Designing a Minibinder for a Histidine Phosphatase Family Protein

How does a small protein hold on to a surface that mixes charged, polar and aromatic side chains, many of them on loops? Polar groups give up water when they are buried, so each needs a suitable partner. This is the problem posed by the target, a histidine phosphatase family protein from a Flavobacteriales bacterium.

Target sequence: MRTLLLTRHAKSSWDDPRQSDFDRPLNARGERDAPAMAERFVRRGLPPPLLVSSTARRAWQTAQAFASALAIPERDIVPVPKAYHAVEDTLLDIVHALPDSATTVMLFGHNPGISGFAYVLCRATGEMATCHTVCLGLDVQRWADVGRGAGRLLWEDFPKLH

Starting binder, 91 residues: MSVLEEAKEAMRGLSEAQLELLARLVAALARGDEDKLEDVVEEIPSRFDENNPATARFFEAIIGVIELLQDPEHRGANARELRAELERLRS

Folding the sequences together gives this model.
Amino acid sequence: MRTLLLTRHAKSSWDDPRQSDFDRPLNARGERDAPAMAERFVRRGLPPPLLVSSTARRAWQTAQAFASALAIPERDIVPVPKAYHAVEDTLLDIVHALPDSATTVMLFGHNPGISGFAYVLCRATGEMATCHTVCLGLDVQRWADVGRGAGRLLWEDFPKLH
Amino acid sequence: MSVLEEAKEAMRGLSEAQLELLARLVAALARGDEDKLEDVVEEIPSRFDENNPATARFFEAIIGVIELLQDPEHRGANARELRAELERLRS
Repeated sequence: MRTLLLTRHAKSSWDDPRQSDFDRPLNARGERDAPAMAERFVRRGLPPPLLVSSTARRAWQTAQAFASALAIPERDIVPVPKAYHAVEDTLLDIVHALPDSATTVMLFGHNPGISGFAYVLCRATGEMATCHTVCLGLDVQRWADVGRGAGRLLWEDFPKLH
Repeated sequence: MSVLEEAKEAMRGLSEAQLELLARLVAALARGDEDKLEDVVEEIPSRFDENNPATARFFEAIIGVIELLQDPEHRGANARELRAELERLRS
């Protein structure tokens, strides 16, 4: 069984509305939520996932908070530029390209695509809030074998859950 | 011309889809609803049409709305003005 964790980036800032969308950082709430959600993830006791992230600043900052809580070096976060505002088919292509040596992977991305992708894999999932993590169990031997409806929802978490 | 009048002028060439998104942006900012704001913001790229000459005006309108509603002293008055203009344009 393979484990795919889908995480929508934490809340972003509009303090500088002229900044490009790609470079827009986390806001104060996002800076608080990302490490808090990362600590909640650590307490679940899963094997450390391979961290795979959109290179947009807000997604990368969210991934950095998870890496820090997991004691994973930042250089080990896998950058995936095409995850930036990726649609569901692009997200599936990204998953199909994951290294089979990594049985647990966390992918950091953006709505609406990441929520739609979670639903494509598992009908039990819904719209994802910021910094929402969905944990899917996939009964496949290779990432390339992941298809529609292959996922079972194991758990989910988001800031306002408590 | 004021930031408010520039924003209202930028709105006058926009499509219904763009005006609908601006109305949601104004509502989210006026309420301080950070959850709805993030959702609205992530829809902005889907409302661009590079073949539509109003694309630059849409961006100007977005920036103007954000700047006007980040001003806590005038947020209430600016929100009322922006909502009224959006209602006129969408009727």

Every structure and outcome here is computed, and none is measured. The binder meets the target through its third and fourth helices. Each trial mutates the incumbent, the best binder so far, and is judged against it.

Problem 1. The binder takes E to D at position 34 and E to M at position 42, both in helix 3. E34 lies against target K11 and pairs with R29, while E42 forms a salt bridge with target R8, hydrogen-bonds to H9 and touches N111. What is the expected effect on binding?

Solution. Binding is expected to diminish greatly, and the starting design stays. The variant has no reliable docked position. Losing the charge at 42 is a plausible cause, but the two mutations are not separated.

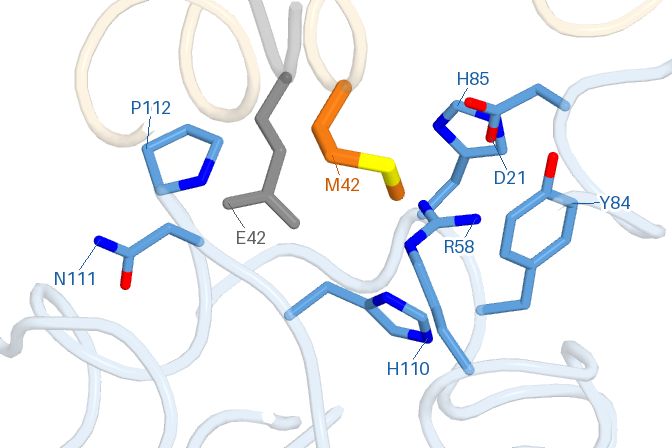
E to M at position 42 is shown near target R58, H85 and N111, with the old side chain gray, the new one orange and target residues blue. These views use one predicted model apiece and draw its polar contacts as dashes; the text follows the consensus of the predictions, so the two can differ.

Problem 2. Binder D39, in helix 3, forms a salt bridge with target R8. Would D to Q at position 39 be worth keeping?

Solution. No, predicted binding declines sharply, and the binder's placement becomes uncertain. Glutamine can hydrogen-bond but is neutral and longer, which suggests that the charge pairing matters.

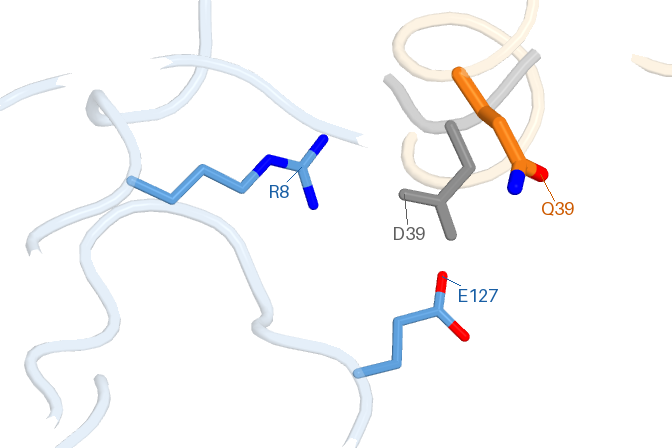
D to Q at position 39 is shown with target R8 and E127.

Problem 3. Binder V41, in helix 3, rests on target W14. What happens to binding with V to W at position 41?

Solution. Predicted binding deteriorates, so valine stays. No convincing complex emerges, perhaps because a large ring cannot fit beside the target's tryptophan.

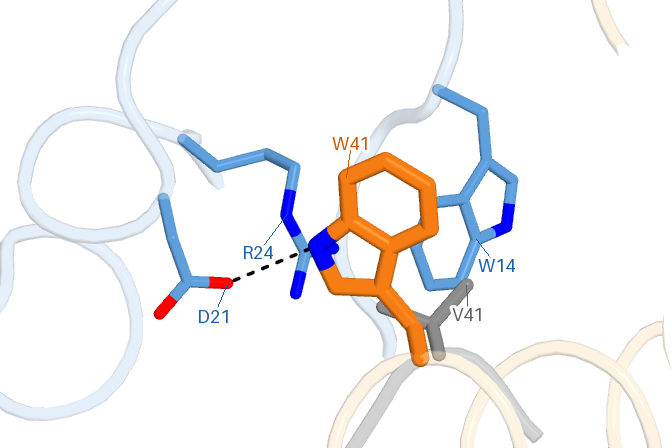
V to W at position 41 is shown with target W14, D21 and R24.

Problem 4. Binder E38, in helix 3, touches target K11, S12 and T130, and hydrogen-bonds to the side chain and backbone of S12. Is E to D at position 38 expected to weaken binding?

Solution. Yes, binding is predicted to weaken, and the mutation is dropped. The new contacts cannot be assigned reliably. Aspartate keeps the charge but is one carbon shorter, so it may fail to reach S12.

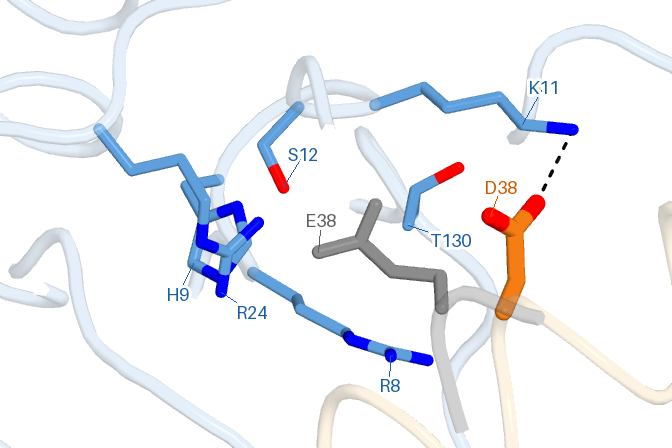
E to D at position 38 is shown with target K11, S12 and T130.

Problem 5. This trial combines E to Y at position 38 with V to F at position 41, replacing the partners of target S12 and W14. How is the outcome best characterised?

Solution. Predicted binding is impaired, and neither mutation is kept. The binder finds no dependable placement. Two aromatic rings may crowd this face, and an acid is lost too.

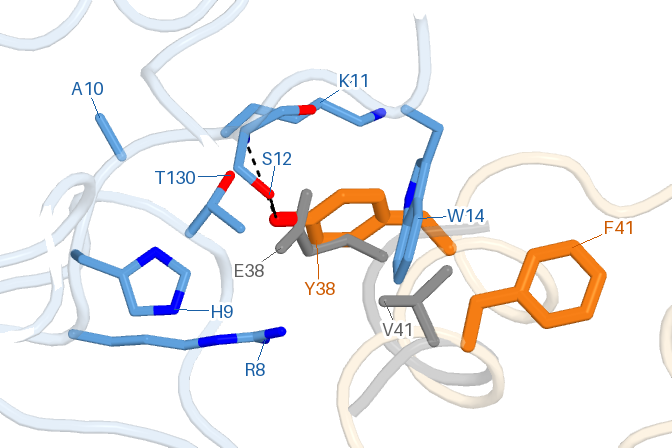
E to Y at position 38 and V to F at position 41 are shown with target K11, S12 and W14.

Problem 6. Binder E42 engages target R8, H9 and N111. What effect is expected from E to I at position 42 alone?

Solution. Binding is expected to fall steeply, so glutamate remains. No trustworthy arrangement is found. Isoleucine's side chain offers neither a salt bridge nor a hydrogen bond, which probably leaves this polar pocket unsatisfied.

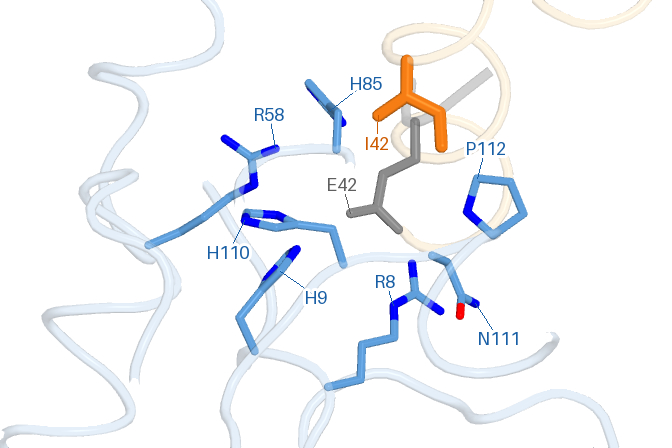
E to I at position 42 is shown with target R8, H9 and N111.

Problem 7. Binder D39 and E42 both pair with target R8. Would D to W at position 39 with E to L at position 42 be worth adopting?

Solution. No, modelled binding is far worse, with no clear binding geometry. Removing both acids from R8 is the likely cause, in line with trials 2 and 6.

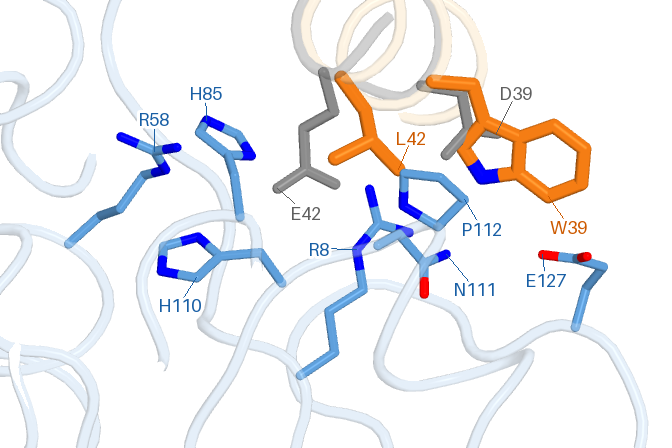
D to W at position 39 and E to L at position 42 are overlaid on the earlier design's pose, near target R8, R58 and H85.

Problem 8. Binder E16, in helix 2, makes no lasting contact with the target. What happens with E to R at position 16?

Solution. Predicted binding improves greatly, and this variant becomes the incumbent. R16 makes no lasting contact either, but binder P45 now touches target D21, and binder S46 touches target P112. The effect appears indirect, and the contacts do not reveal how it arises.

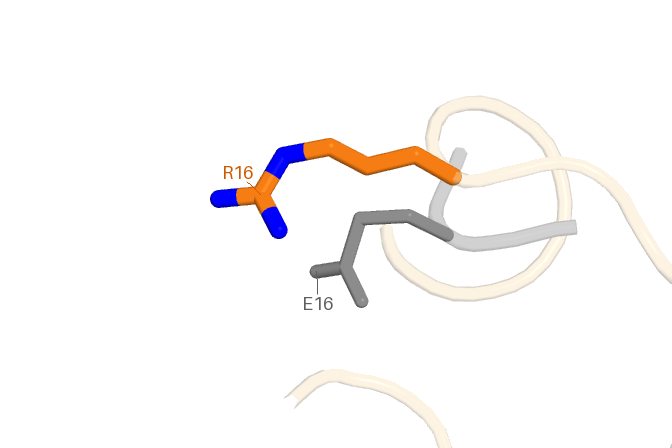
E to R at position 16 is shown, with no target residue near enough to draw.

Problem 9. Binder I63, in helix 4, leans on target R18. Is the variant with I to P at position 63 expected to bind less well than the incumbent?

Solution. Yes, predicted binding is much weaker, and isoleucine stays. Proline still touches R18, but binder P45 loses target D21. Lacking a backbone amide hydrogen, proline may distort helix 4.

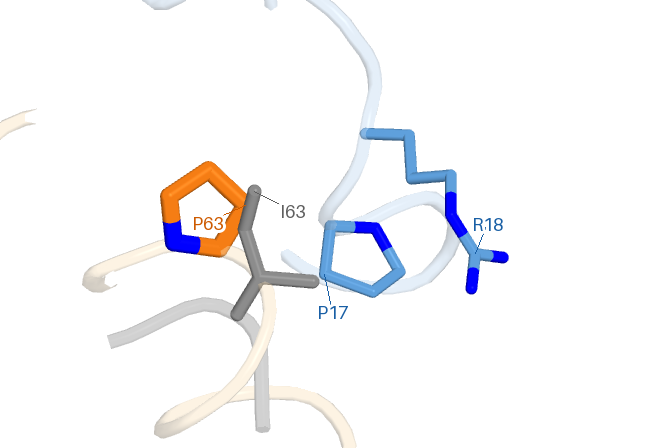
I to P at position 63 is shown with target P17 and R18.

Problem 10. Binder N52 sits in a loop without a steady target partner. Characterise the outcome of N to D at position 52.

Solution. Predicted binding is essentially unchanged, and the incumbent stands. The aspartate also lacks a partner, so its charge probably has little to act on.

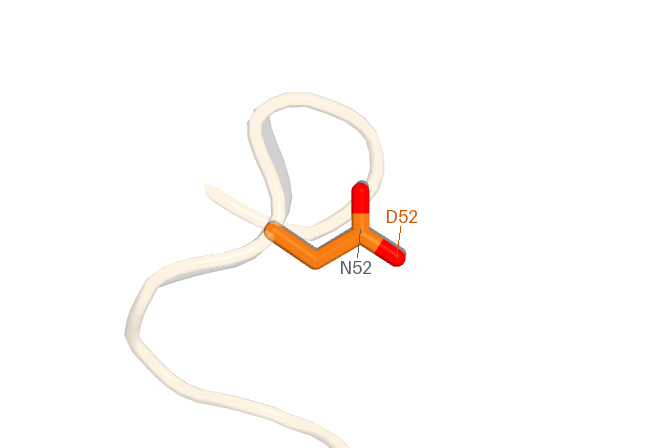
N to D at position 52 is shown, with no target residue near enough to draw.

Problem 11. Binder E42 engages target R8, H9 and N111, including the N111 backbone, while I66 in helix 4 covers target W14 and P17. What is expected from E to K at position 42 with I to A at position 66?

Solution. Binding is expected to diminish greatly, and both are discarded. The docking becomes uncertain. Lysine may repel R8 and alanine may leave W14 less covered, but their shares are unknown.

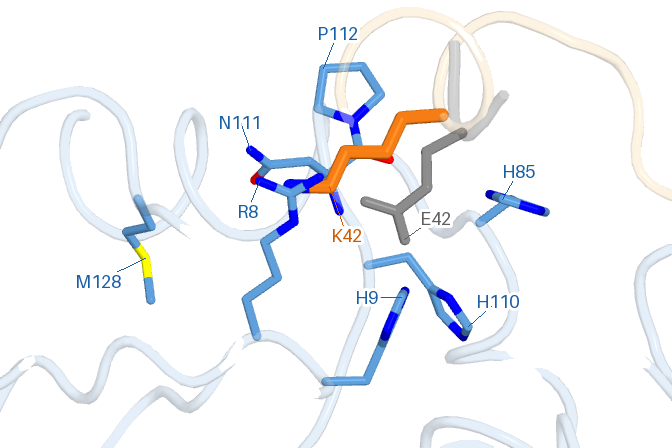
E to K at position 42 is overlaid on the earlier design's pose, near target R8, H9 and N111.

Problem 12. Binder P45, in helix 3, touches target D21 and H85. Would P to H at position 45 be worth keeping?

Solution. Yes, predicted binding improves, and H45 joins R16 in the incumbent. Histidine keeps both contacts, while binder E38 gains a salt bridge with target R24 and binder E42 reaches target H85. Replacing proline may relax the helix, or histidine may better suit these polar neighbours.

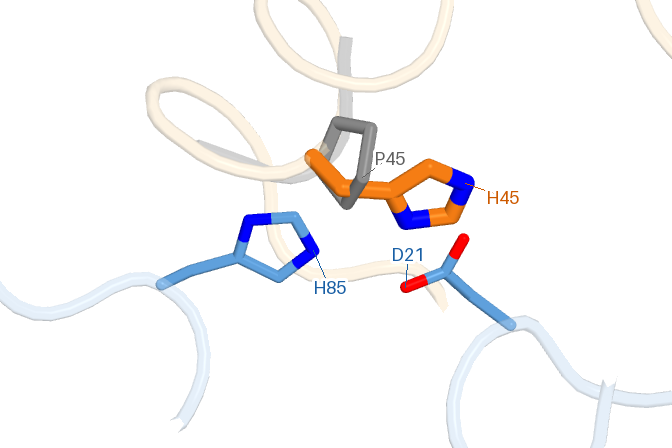
P to H at position 45 is shown with target D21 and H85.

Problem 13. Binder I66 rests against target W14 and P17. What happens with I to F at position 66?

Solution. Modelled binding stays about level, so isoleucine is retained. Phenylalanine touches the same pair. Binder D35 gains a salt bridge with target R29, while binder E67 loses contact with target P17. Either hydrophobic side chain seems to serve.

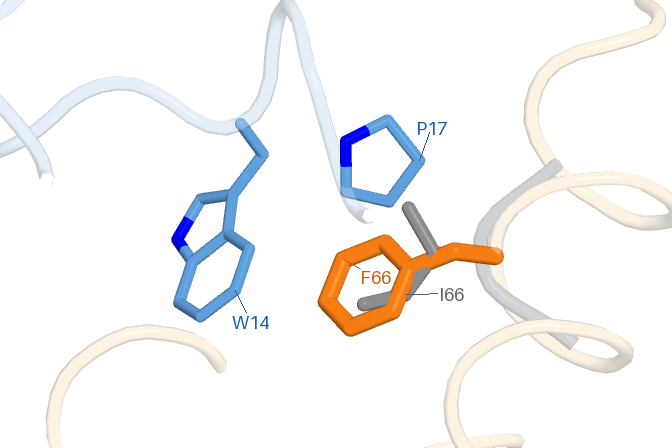
I to F at position 66 is shown with target W14 and P17.

Problem 14. Binder V41 touches target W14, and binder E42 engages target R8, H9, H85 and N111. Is V to G at position 41, together with E to D at position 42, expected to weaken binding?

Solution. No, binding is predicted to improve, and both enter the incumbent. G41 hardly reaches W14. D42 keeps R8, H9 and H85, loses N111 and adds a salt bridge with target R58. Elsewhere, binder E34 hydrogen-bonds to target N27, and binder S46 and I63 gain contacts with target H85 and P17 respectively. The smaller residues may let the helix settle closer while keeping its charge, though neither can be credited alone.

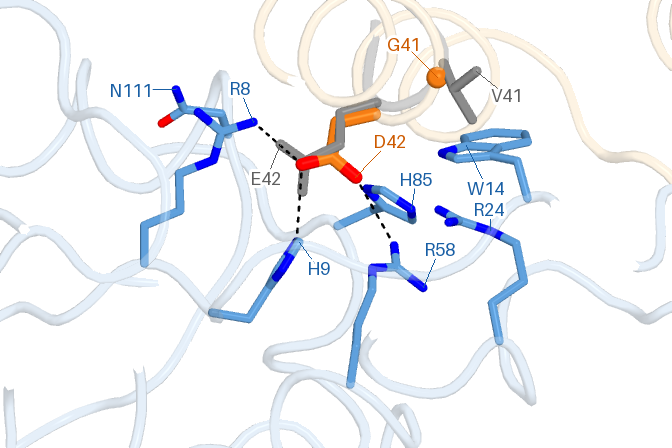
V to G at position 41 and E to D at position 42 are shown with target R8, H9, W14 and R58.

Problem 15. Binder E34 touches target K11 and hydrogen-bonds to N27, while Q70 in helix 4 hydrogen-bonds to the backbone of target W14 and D15. Characterise the outcome of E to Y at position 34 with Q to Y at position 70.

Solution. Predicted binding is impaired, and the incumbent stands. Y34 only grazes K11, and Y70 lies against D15. The lost hydrogen bonds probably outweigh this packing, though the two mutations are not tested apart.

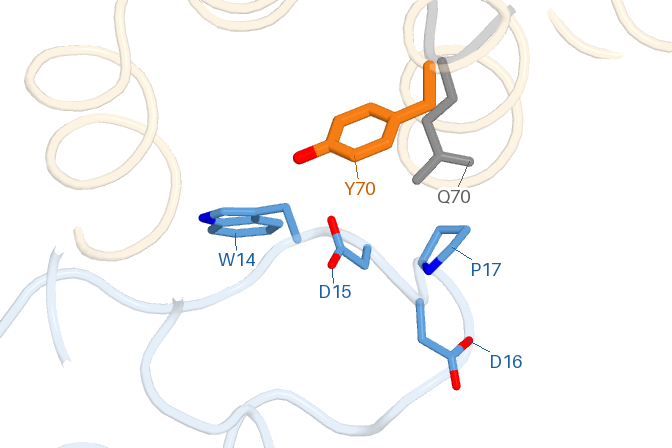
Q to Y at position 70 is shown with target W14, D15, D16 and P17.

The best design carries E to R at position 16, V to G at position 41, E to D at position 42 and P to H at position 45. It is predicted to bind far better than the start, and its interface is modelled with confidence.

Final sequence: MSVLEEAKEAMRGLSRAQLELLARLVAALARGDEDKLEDVGDEIHSRFDENNPATARFFEAIIGVIELLQDPEHRGANARELRAELERLRS

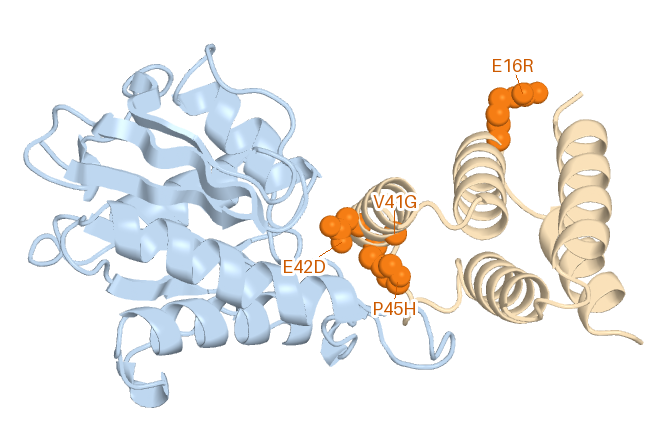
The final complex is shown with the target pale blue, the binder pale orange and side chains that differ from the start as orange spheres.

The predictions favor an acidic face on binder helix 3. D39 and D42 pair with target R8, D42 also reaches R58, and D35 pairs with target K11 and K160. Position 38 appears to need glutamate's length, whereas aspartate suits 42, at least alongside glycine at 41. Histidine is favored at 45, as is arginine at 16, for unexplained reasons.

Around these charges, the favored design sets hydrophobic L37, I63 and I66 against the target's W14 and P17 patch, with phenylalanine tolerated at 66. Binder E34 and Q70 supply hydrogen bonds, and E67 pairs with target R18. The predictions argue against losing the acid at 39 or 42, large rings at 41, proline at 63, and tyrosines at 34 and 70 together.